# Fitting a helical minibinder to a PhnB-like protein

The target is a PhnB-like domain-containing protein, or possibly one domain of it: MSNKLFPCLWFDGKAKEAATFYCSIFKNSKIISENPITVIFELNETKFMALNGGPEYKFSPANSYVITCENQDEIDHYWSKLSEGGKPGKCGWLDDKYGISWQIVPSILGKLMNNPETAPKVMYAFMQMSKFDIQQLEEAAKS

The starting binder has 65 residues: DSEEIMMEIVELIAEVYFKLRKKGFDEEISVIVILALARYGSDDPIDDPEGFEKFKKFIKRIISQ

Predicted starting complex, target first:
Amino acid sequence: MSNKLFPCLWFDGKAKEAATFYCSIFKNSKIISENPITVIFELNETKFMALNGGPEYKFSPANSYVITCENQDEIDHYWSKLSEGGKPGKCGWLDDKYGISWQIVPSILGKLMNNPETAPKVMYAFMQMSKFDIQQLEEAAKS
Amino acid sequence: DSEEIMMEIVELIAEVYFKLRKKGFDEEISVIVILALARYGSDDPIDDPEGFEKFKKFIKRIISQ
């Protein structure tokens, strides 16, 4: 018997709605099984369980999910879809409409931080952003 | 003065990035760390000056290690 590890997400009656929402956003996703209390689904081949546990628990930024994006189209896609009905944050963070925290991060950002002379300029630029703009980050790295 | 506060945060977090890289953490991990710190530091320090001072002390402890 192998050990299984997967997130179980607590909702107040919205487990199916939430699972459907995430599956409409992630390209490689599907609902695996469901009943009125639980939904088992996959996002990018990672298993999740959504649980209708009632109103007692709420999500917080103490847990977050990171999506590393290769280009601006991917950033724009995840940002617009996940923040719909939610709270956009700063520095690539957002809370979605169910209260789950996400980080939408360009994979190139580490490369842009590699020059110590321009890294503070890149950081100054992204600290003023909510959704990351790769072109503006690249411009800051050249300044 | 809000620009001064922002630049102080920028300098502190940039030092964390390079400290992590010097310790052998890759770019992706180092970026995730500084983005988490940047989110915390971008909470309005005017609204929580005590939290902001604790944040700066925390960062300075990381840098001094």

Two binder helices lie against a largely hydrophobic site. The target's helices supply Leu109, Met113, Met123, Tyr124, Phe126 and Met127, while its strands supply Lys90, Trp93 and Val105. All structures and outcomes here are computed, and no affinity has been measured. Each variant is made from the running best and compared with it.

## 1. Position 17

Tyr17, in the binder's first helix, touches the target's Met113 and hydrogen-bonds to Asn114 and the Gly110 backbone. Is tryptophan in place of Tyr17 predicted to raise affinity?

Yes, predicted affinity improves, and this becomes the running best. Trp17 rests against Gly110, Met113 and Met123 and hydrogen-bonds to the Met113 backbone. The broader ring probably covers the methionines well enough to outweigh the bonds it gives up.

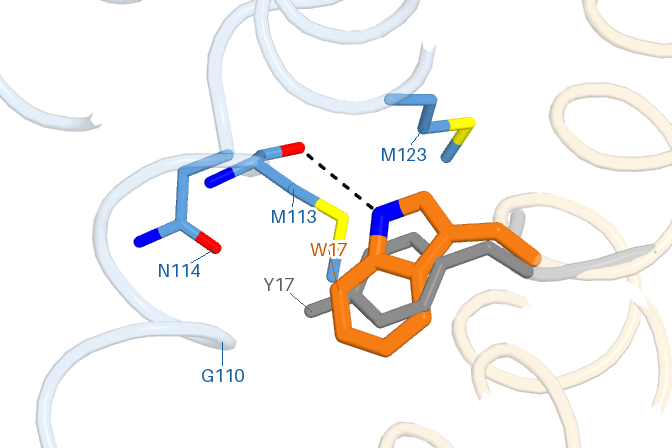
Tryptophan (orange) in place of Tyr17 (gray), with the target's Gly110, Met113, Asn114 and Met123 in blue. Throughout, dashed lines are the polar contacts of just the one model drawn; a bond that most other predictions lack is treated as absent in the text.

## 2. Positions 39 and 42

In the second helix, Arg39 touches the target's Pro61 and Trp93, while Ser42 meets Lys90 and bonds to it through the backbone. Do lysine in place of Arg39 and methionine in place of Ser42 improve modelled binding?

Yes, they do, and both mutations are carried forward. Lys39 keeps Trp93, while Met42 keeps the backbone bond and reaches the target's Met127. Added hydrophobic contact may help, but neither mutation can be credited alone.

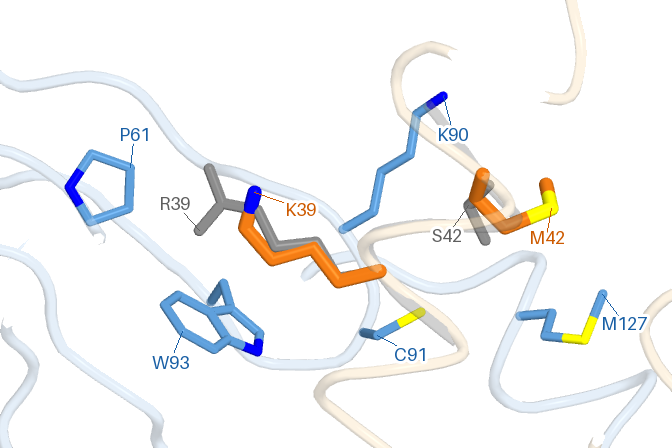
Lysine in place of Arg39 and methionine in place of Ser42, near the target's Lys90, Trp93 and Met127.

## 3. Position 10

Val10, in the first helix, sits among the target's Pro120, Met123, Tyr124 and Met127. Is predicted binding worse or better with isoleucine in place of Val10?

Neither; it is about the same, and valine stays. Ile10 loses Met123, which the binder's Ile13 picks up. Either branched hydrophobic side chain seems to suit this patch.

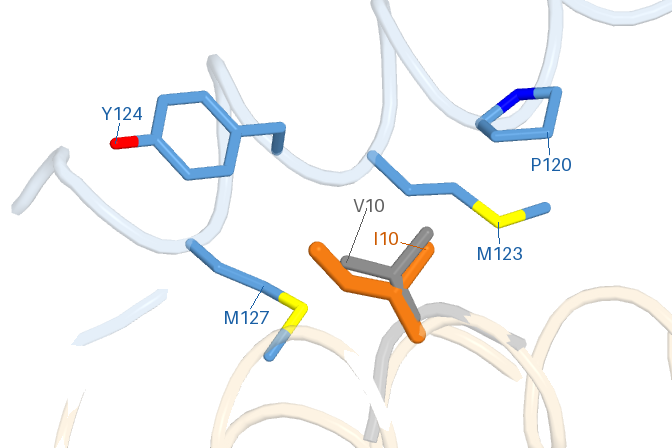
Isoleucine in place of Val10, among the target's Pro120, Met123, Tyr124 and Met127.

## 4. Position 18

Phe18, further along that helix, lies against the target's Pro116 and Ala119. With leucine in place of Phe18, is the binder expected to hold on any differently?

Not really; the prediction is much as before, and phenylalanine stays. Leu18 only grazes Pro116, which suggests that the ring's contacts contribute little.

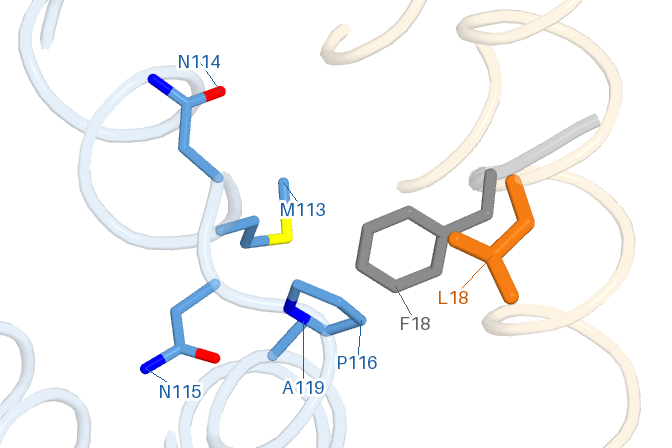
Leucine in place of Phe18, near the target's Pro116 and Ala119.

## 5. Position 7

Met7, in the first helix, leans on the target's Tyr124. Does arginine in place of Met7 bring a predicted gain in affinity?

No, computed affinity is essentially unchanged, and methionine remains. Arg7 hardly reaches Tyr124. The position is probably exposed enough to leave a charge in water.

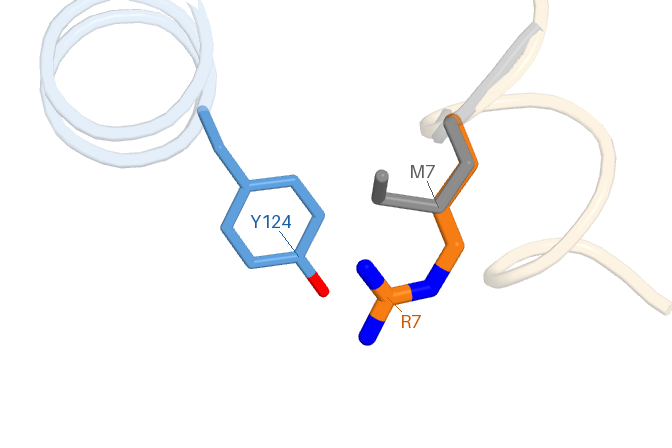
Arginine in place of Met7, beside the target's Tyr124.

## 6. Position 17

Trp17 covers the target's Gly110, Met113 and Met123 and bonds to the Met113 backbone. Does tyrosine in place of Trp17 represent an improvement in modelled binding?

No, it is a regression, and tryptophan stays. Tyr17 touches both methionines, but loses Gly110 and makes no hydrogen bond to the target. As in the first variant, the larger ring with its NH donor appears to fit better.

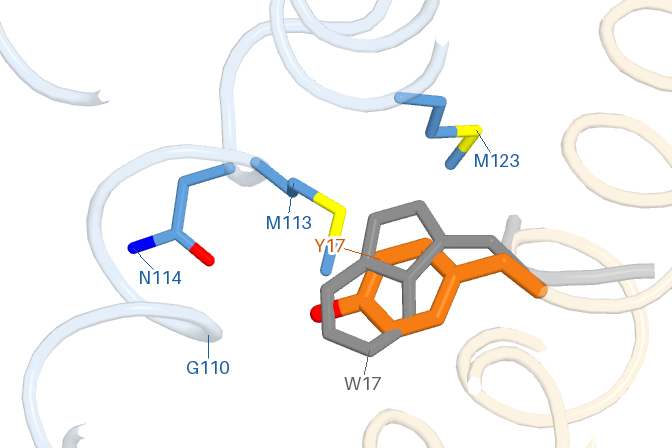
Tyrosine in place of Trp17, near the target's Gly110, Met113 and Met123.

## 7. Position 35

Leu35, in the second helix, nestles among the target's Val105, Leu109, Phe126 and Phe132. Is binding predicted to be worse or better with asparagine in place of Leu35?

Far worse, so leucine stays. Asn35 touches Cys91 and bonds to its backbone, but keeps only Phe132 of the old partners. A new hydrogen bond probably cannot pay for putting a polar amide in a greasy pocket.

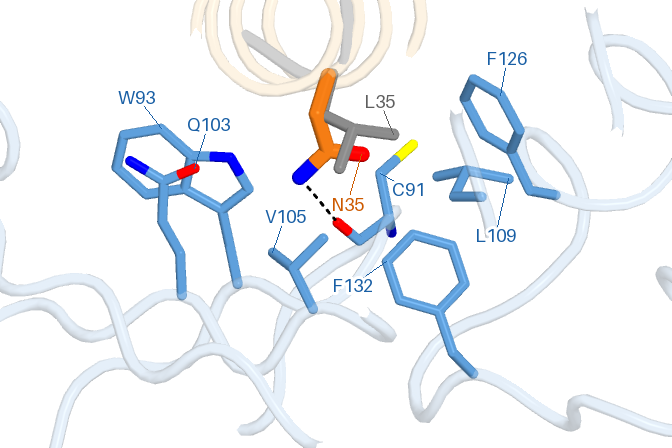
Asparagine in place of Leu35, with the target's Cys91, Val105, Leu109, Phe126 and Phe132.

## 8. Positions 7 and 27

Met7 touches the target's Tyr124. Glu27, in the second helix, meets Gly110 and forms both a salt bridge and a backbone hydrogen bond with Lys111. With leucine in place of Met7 and valine in place of Glu27, does the modelled grip change?

Yes, it weakens, and both mutations are dropped. Leu7 keeps Tyr124, while Val27 keeps only Gly110. Losing the polar links to Lys111 is a plausible cause, though this variant does not isolate it.

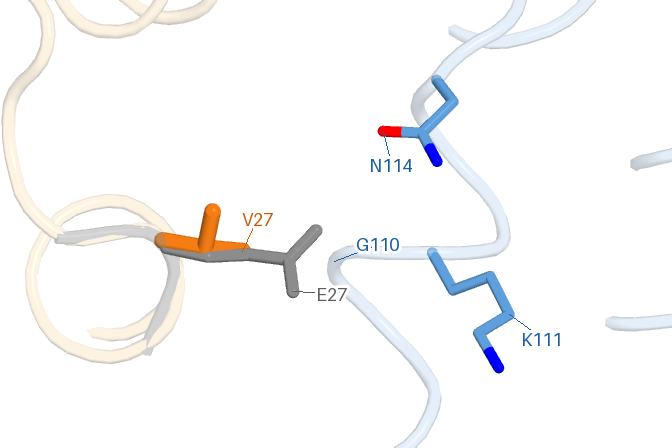
Valine in place of Glu27, near the target's Gly110, Lys111 and Asn114.

## 9. Position 34

Ile34, in the second helix, rests against the target's Phe126. Is phenylalanine in place of Ile34 expected to increase affinity?

No, predicted affinity falls sharply, and isoleucine stays. Phe34 adds Met113 and Met123, but the binder's Met6 loses the target's Gln128, and Val10 loses Met127. The ring may crowd the interface and shift the first helix.

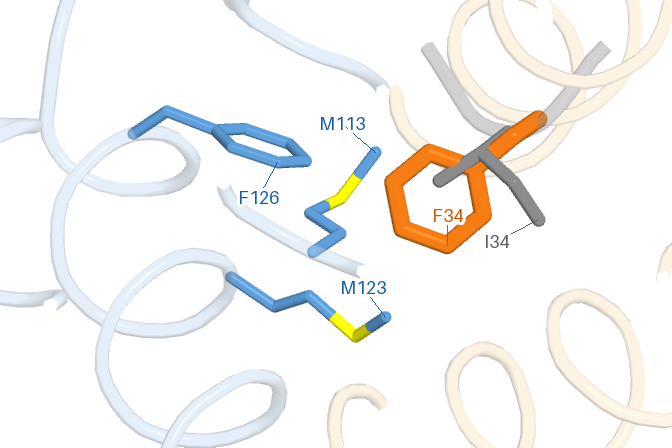
Phenylalanine in place of Ile34, with the target's Met113, Met123 and Phe126.

## 10. Positions 13 and 38

Ile13, in the first helix, brushes the target's Met123 and Met127. Ala38, in the second, just reaches Cys91, Phe126 and Met127. Do leucine in place of Ile13 and isoleucine in place of Ala38 improve computed binding?

No, this is a large regression, and neither is kept. Leu13 settles against Met127 and Ile38 presses on alanine's former neighbours, but the binder's Leu35 loses the target's Leu109. Extra bulk may pry the surfaces apart, though either mutation could be responsible.

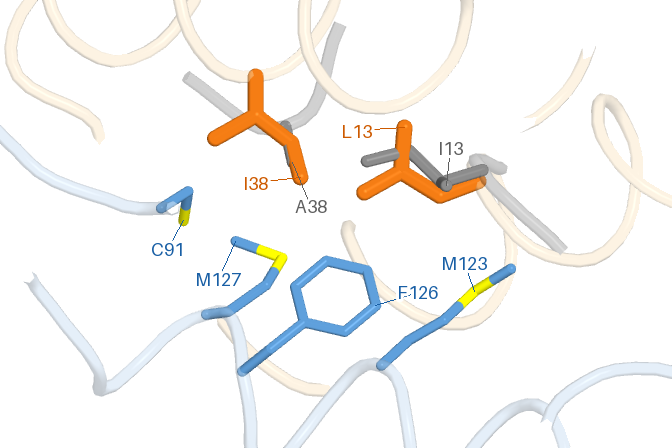
Isoleucine in place of Ala38 and leucine in place of Ile13, near the target's Cys91, Met123, Phe126 and Met127.

## 11. Positions 39 and 42

Lys39 lies against the target's Trp93, while Met42 touches Met127 and bonds through the backbone to Lys90. Is modelled binding worse or better with tyrosine in place of Lys39 and threonine in place of Met42?

Worse, and the running best stands. Tyr39 touches Lys90 and Trp93, while Thr42 keeps Met127 but loses the backbone bond. That loss may matter, although the two mutations' effects cannot be separated.

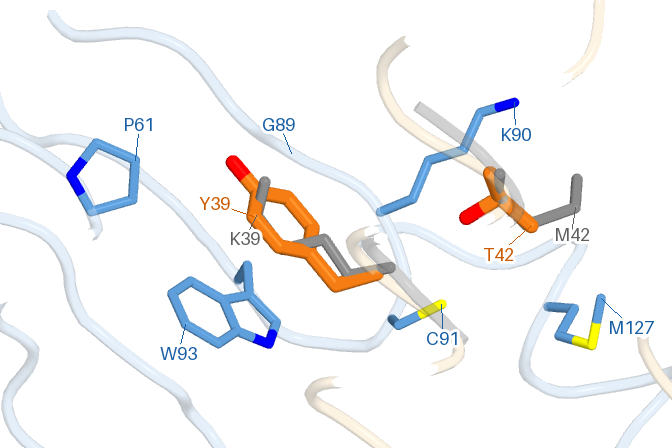
Tyrosine in place of Lys39 and threonine in place of Met42, near the target's Lys90, Trp93 and Met127.

## 12. Position 38

Ala38 makes only light contact with the target's Cys91, Phe126 and Met127. With leucine in place of Ala38, is the binder predicted to hold on differently?

Yes, its predicted hold loosens, so alanine stays. Leu38 engages those residues more fully, but the binder's Leu35 loses Leu109, and Met6 loses Tyr124 and Gln128. Light contact here seems to reflect a tight space with little room to fill.

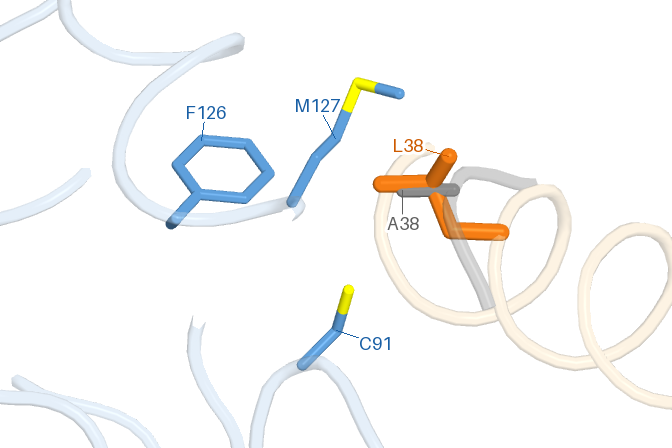
Leucine in place of Ala38, with the target's Cys91, Phe126 and Met127.

## 13. Position 38

The same alanine faces the target's largely nonpolar Cys91, Phe126 and Met127. Does lysine in place of Ala38 raise predicted affinity?

No, it lowers it greatly and is discarded. Lys38 touches Cys91 and Met127 but finds no acidic partner on the target. It probably adds the cost of burying a charge to the crowding suspected with leucine and isoleucine.

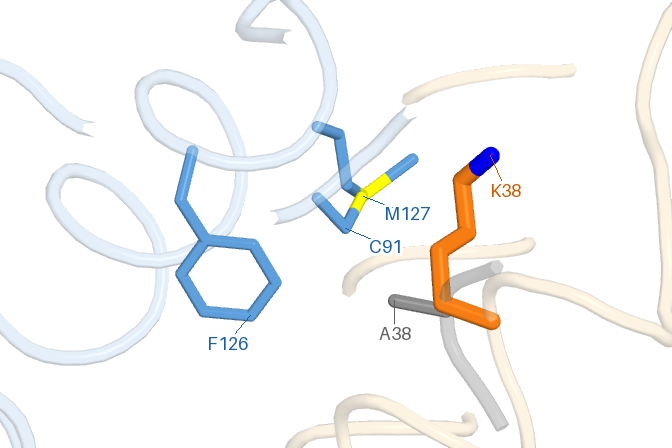
Lysine in place of Ala38, with the target's Cys91, Phe126 and Met127.

## 14. Positions 13 and 39

Ile13 grazes the target's Met123 and Met127, and Lys39 rests on Trp93. Do asparagine in place of Ile13 and proline in place of Lys39 represent a predicted improvement?

No, they are a large setback, and both are dropped. Asn13 touches Met127, while Pro39 trades Trp93 for Cys91. Proline may distort the helix and asparagine may suit its nonpolar surroundings poorly, but this variant cannot divide the blame.

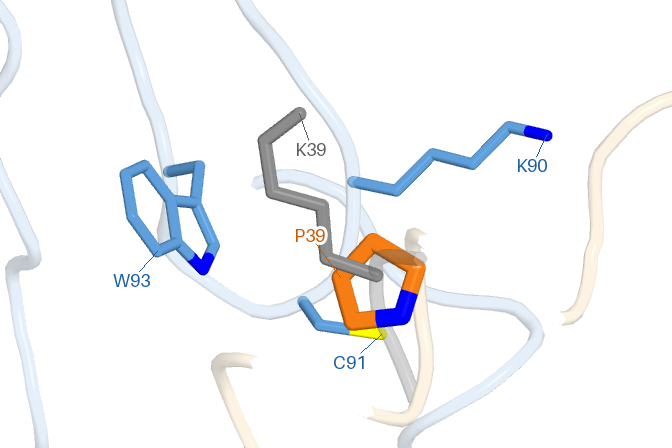
Proline in place of Lys39, near the target's Lys90, Cys91 and Trp93.

## 15. Position 2

Ser2, at the start of the first helix, has no lasting contact with the target. Is computed binding worse or better with arginine in place of Ser2?

Better, and this becomes the running best. Arg2 comes near the target's Lys90, a like charge that would ordinarily repel it. The binder's Glu3 gains Tyr124 while Val10 loses Met123, so the contacts do not clearly explain the gain.

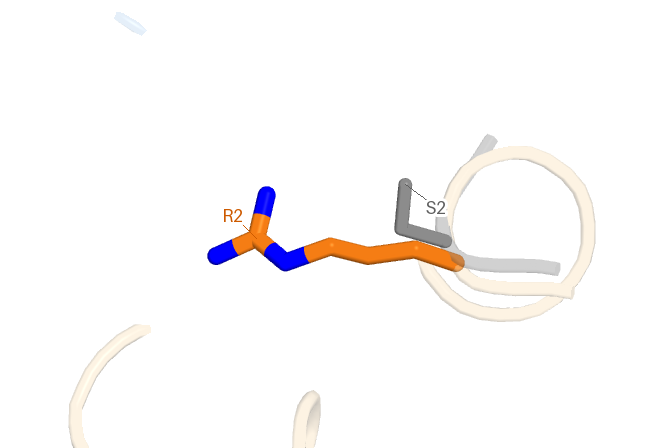
Arginine in place of Ser2, with no target residue close enough to be drawn.

## 16. Position 39

Lys39 now touches the target's Cys91 as well as Trp93. With proline in place of Lys39 as the only mutation, does the modelled hold change?

Yes, it becomes far weaker, and lysine stays. Pro39 keeps Cys91 but loses Trp93, so proline is damaging even without asparagine at position 13. It lacks the backbone NH that a helix needs, and probably disturbs this one while giving up lysine's reach.

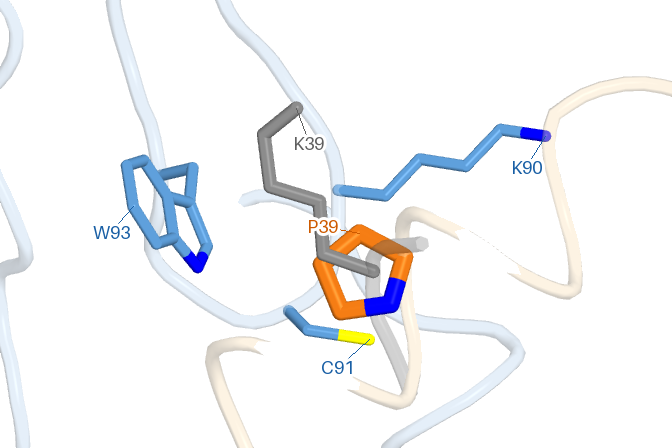
Proline in place of Lys39, with the target's Lys90, Cys91 and Trp93.

## What this target wants

The best design overall comes from variant 15: DREEIMMEIVELIAEVWFKLRKKGFDEEISVIVILALAKYGMDDPIDDPEGFEKFKKFIKRIISQ

It carries Arg2, Trp17, Lys39 and Met42. Its predicted binding is far better than that of the starting design, and the interface is modelled with confidence.

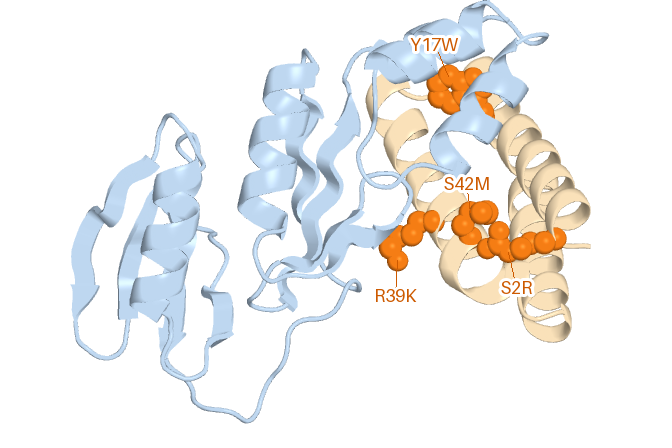
The final complex, with the target pale blue, the binder pale orange and the side chains that differ from the start as orange spheres.

The predictions favor a hydrophobic core that fits without crowding. The binder's Leu35 fills the target's pocket of Val105, Leu109, Phe126 and Phe132, and Trp17 covers Met113 and Met123 while bonding to the backbone. Beside the target's Phe126, position 34 does better with isoleucine than with phenylalanine, and position 38 does best with the small alanine.

Around that core, the predictions favor Lys39 and Met42 as a pair, reaching the target's Trp93, Lys90 and Met127. Glu27, near the target's Lys111, is worth keeping on less direct evidence, and Arg2 helps for unclear reasons. The binder has more latitude at positions 7, 10 and 18, which accept arginine, isoleucine and leucine respectively. The predictions warn against a polar side chain at 35, an aromatic ring at 34, bulk or charge at 38, and proline at 39.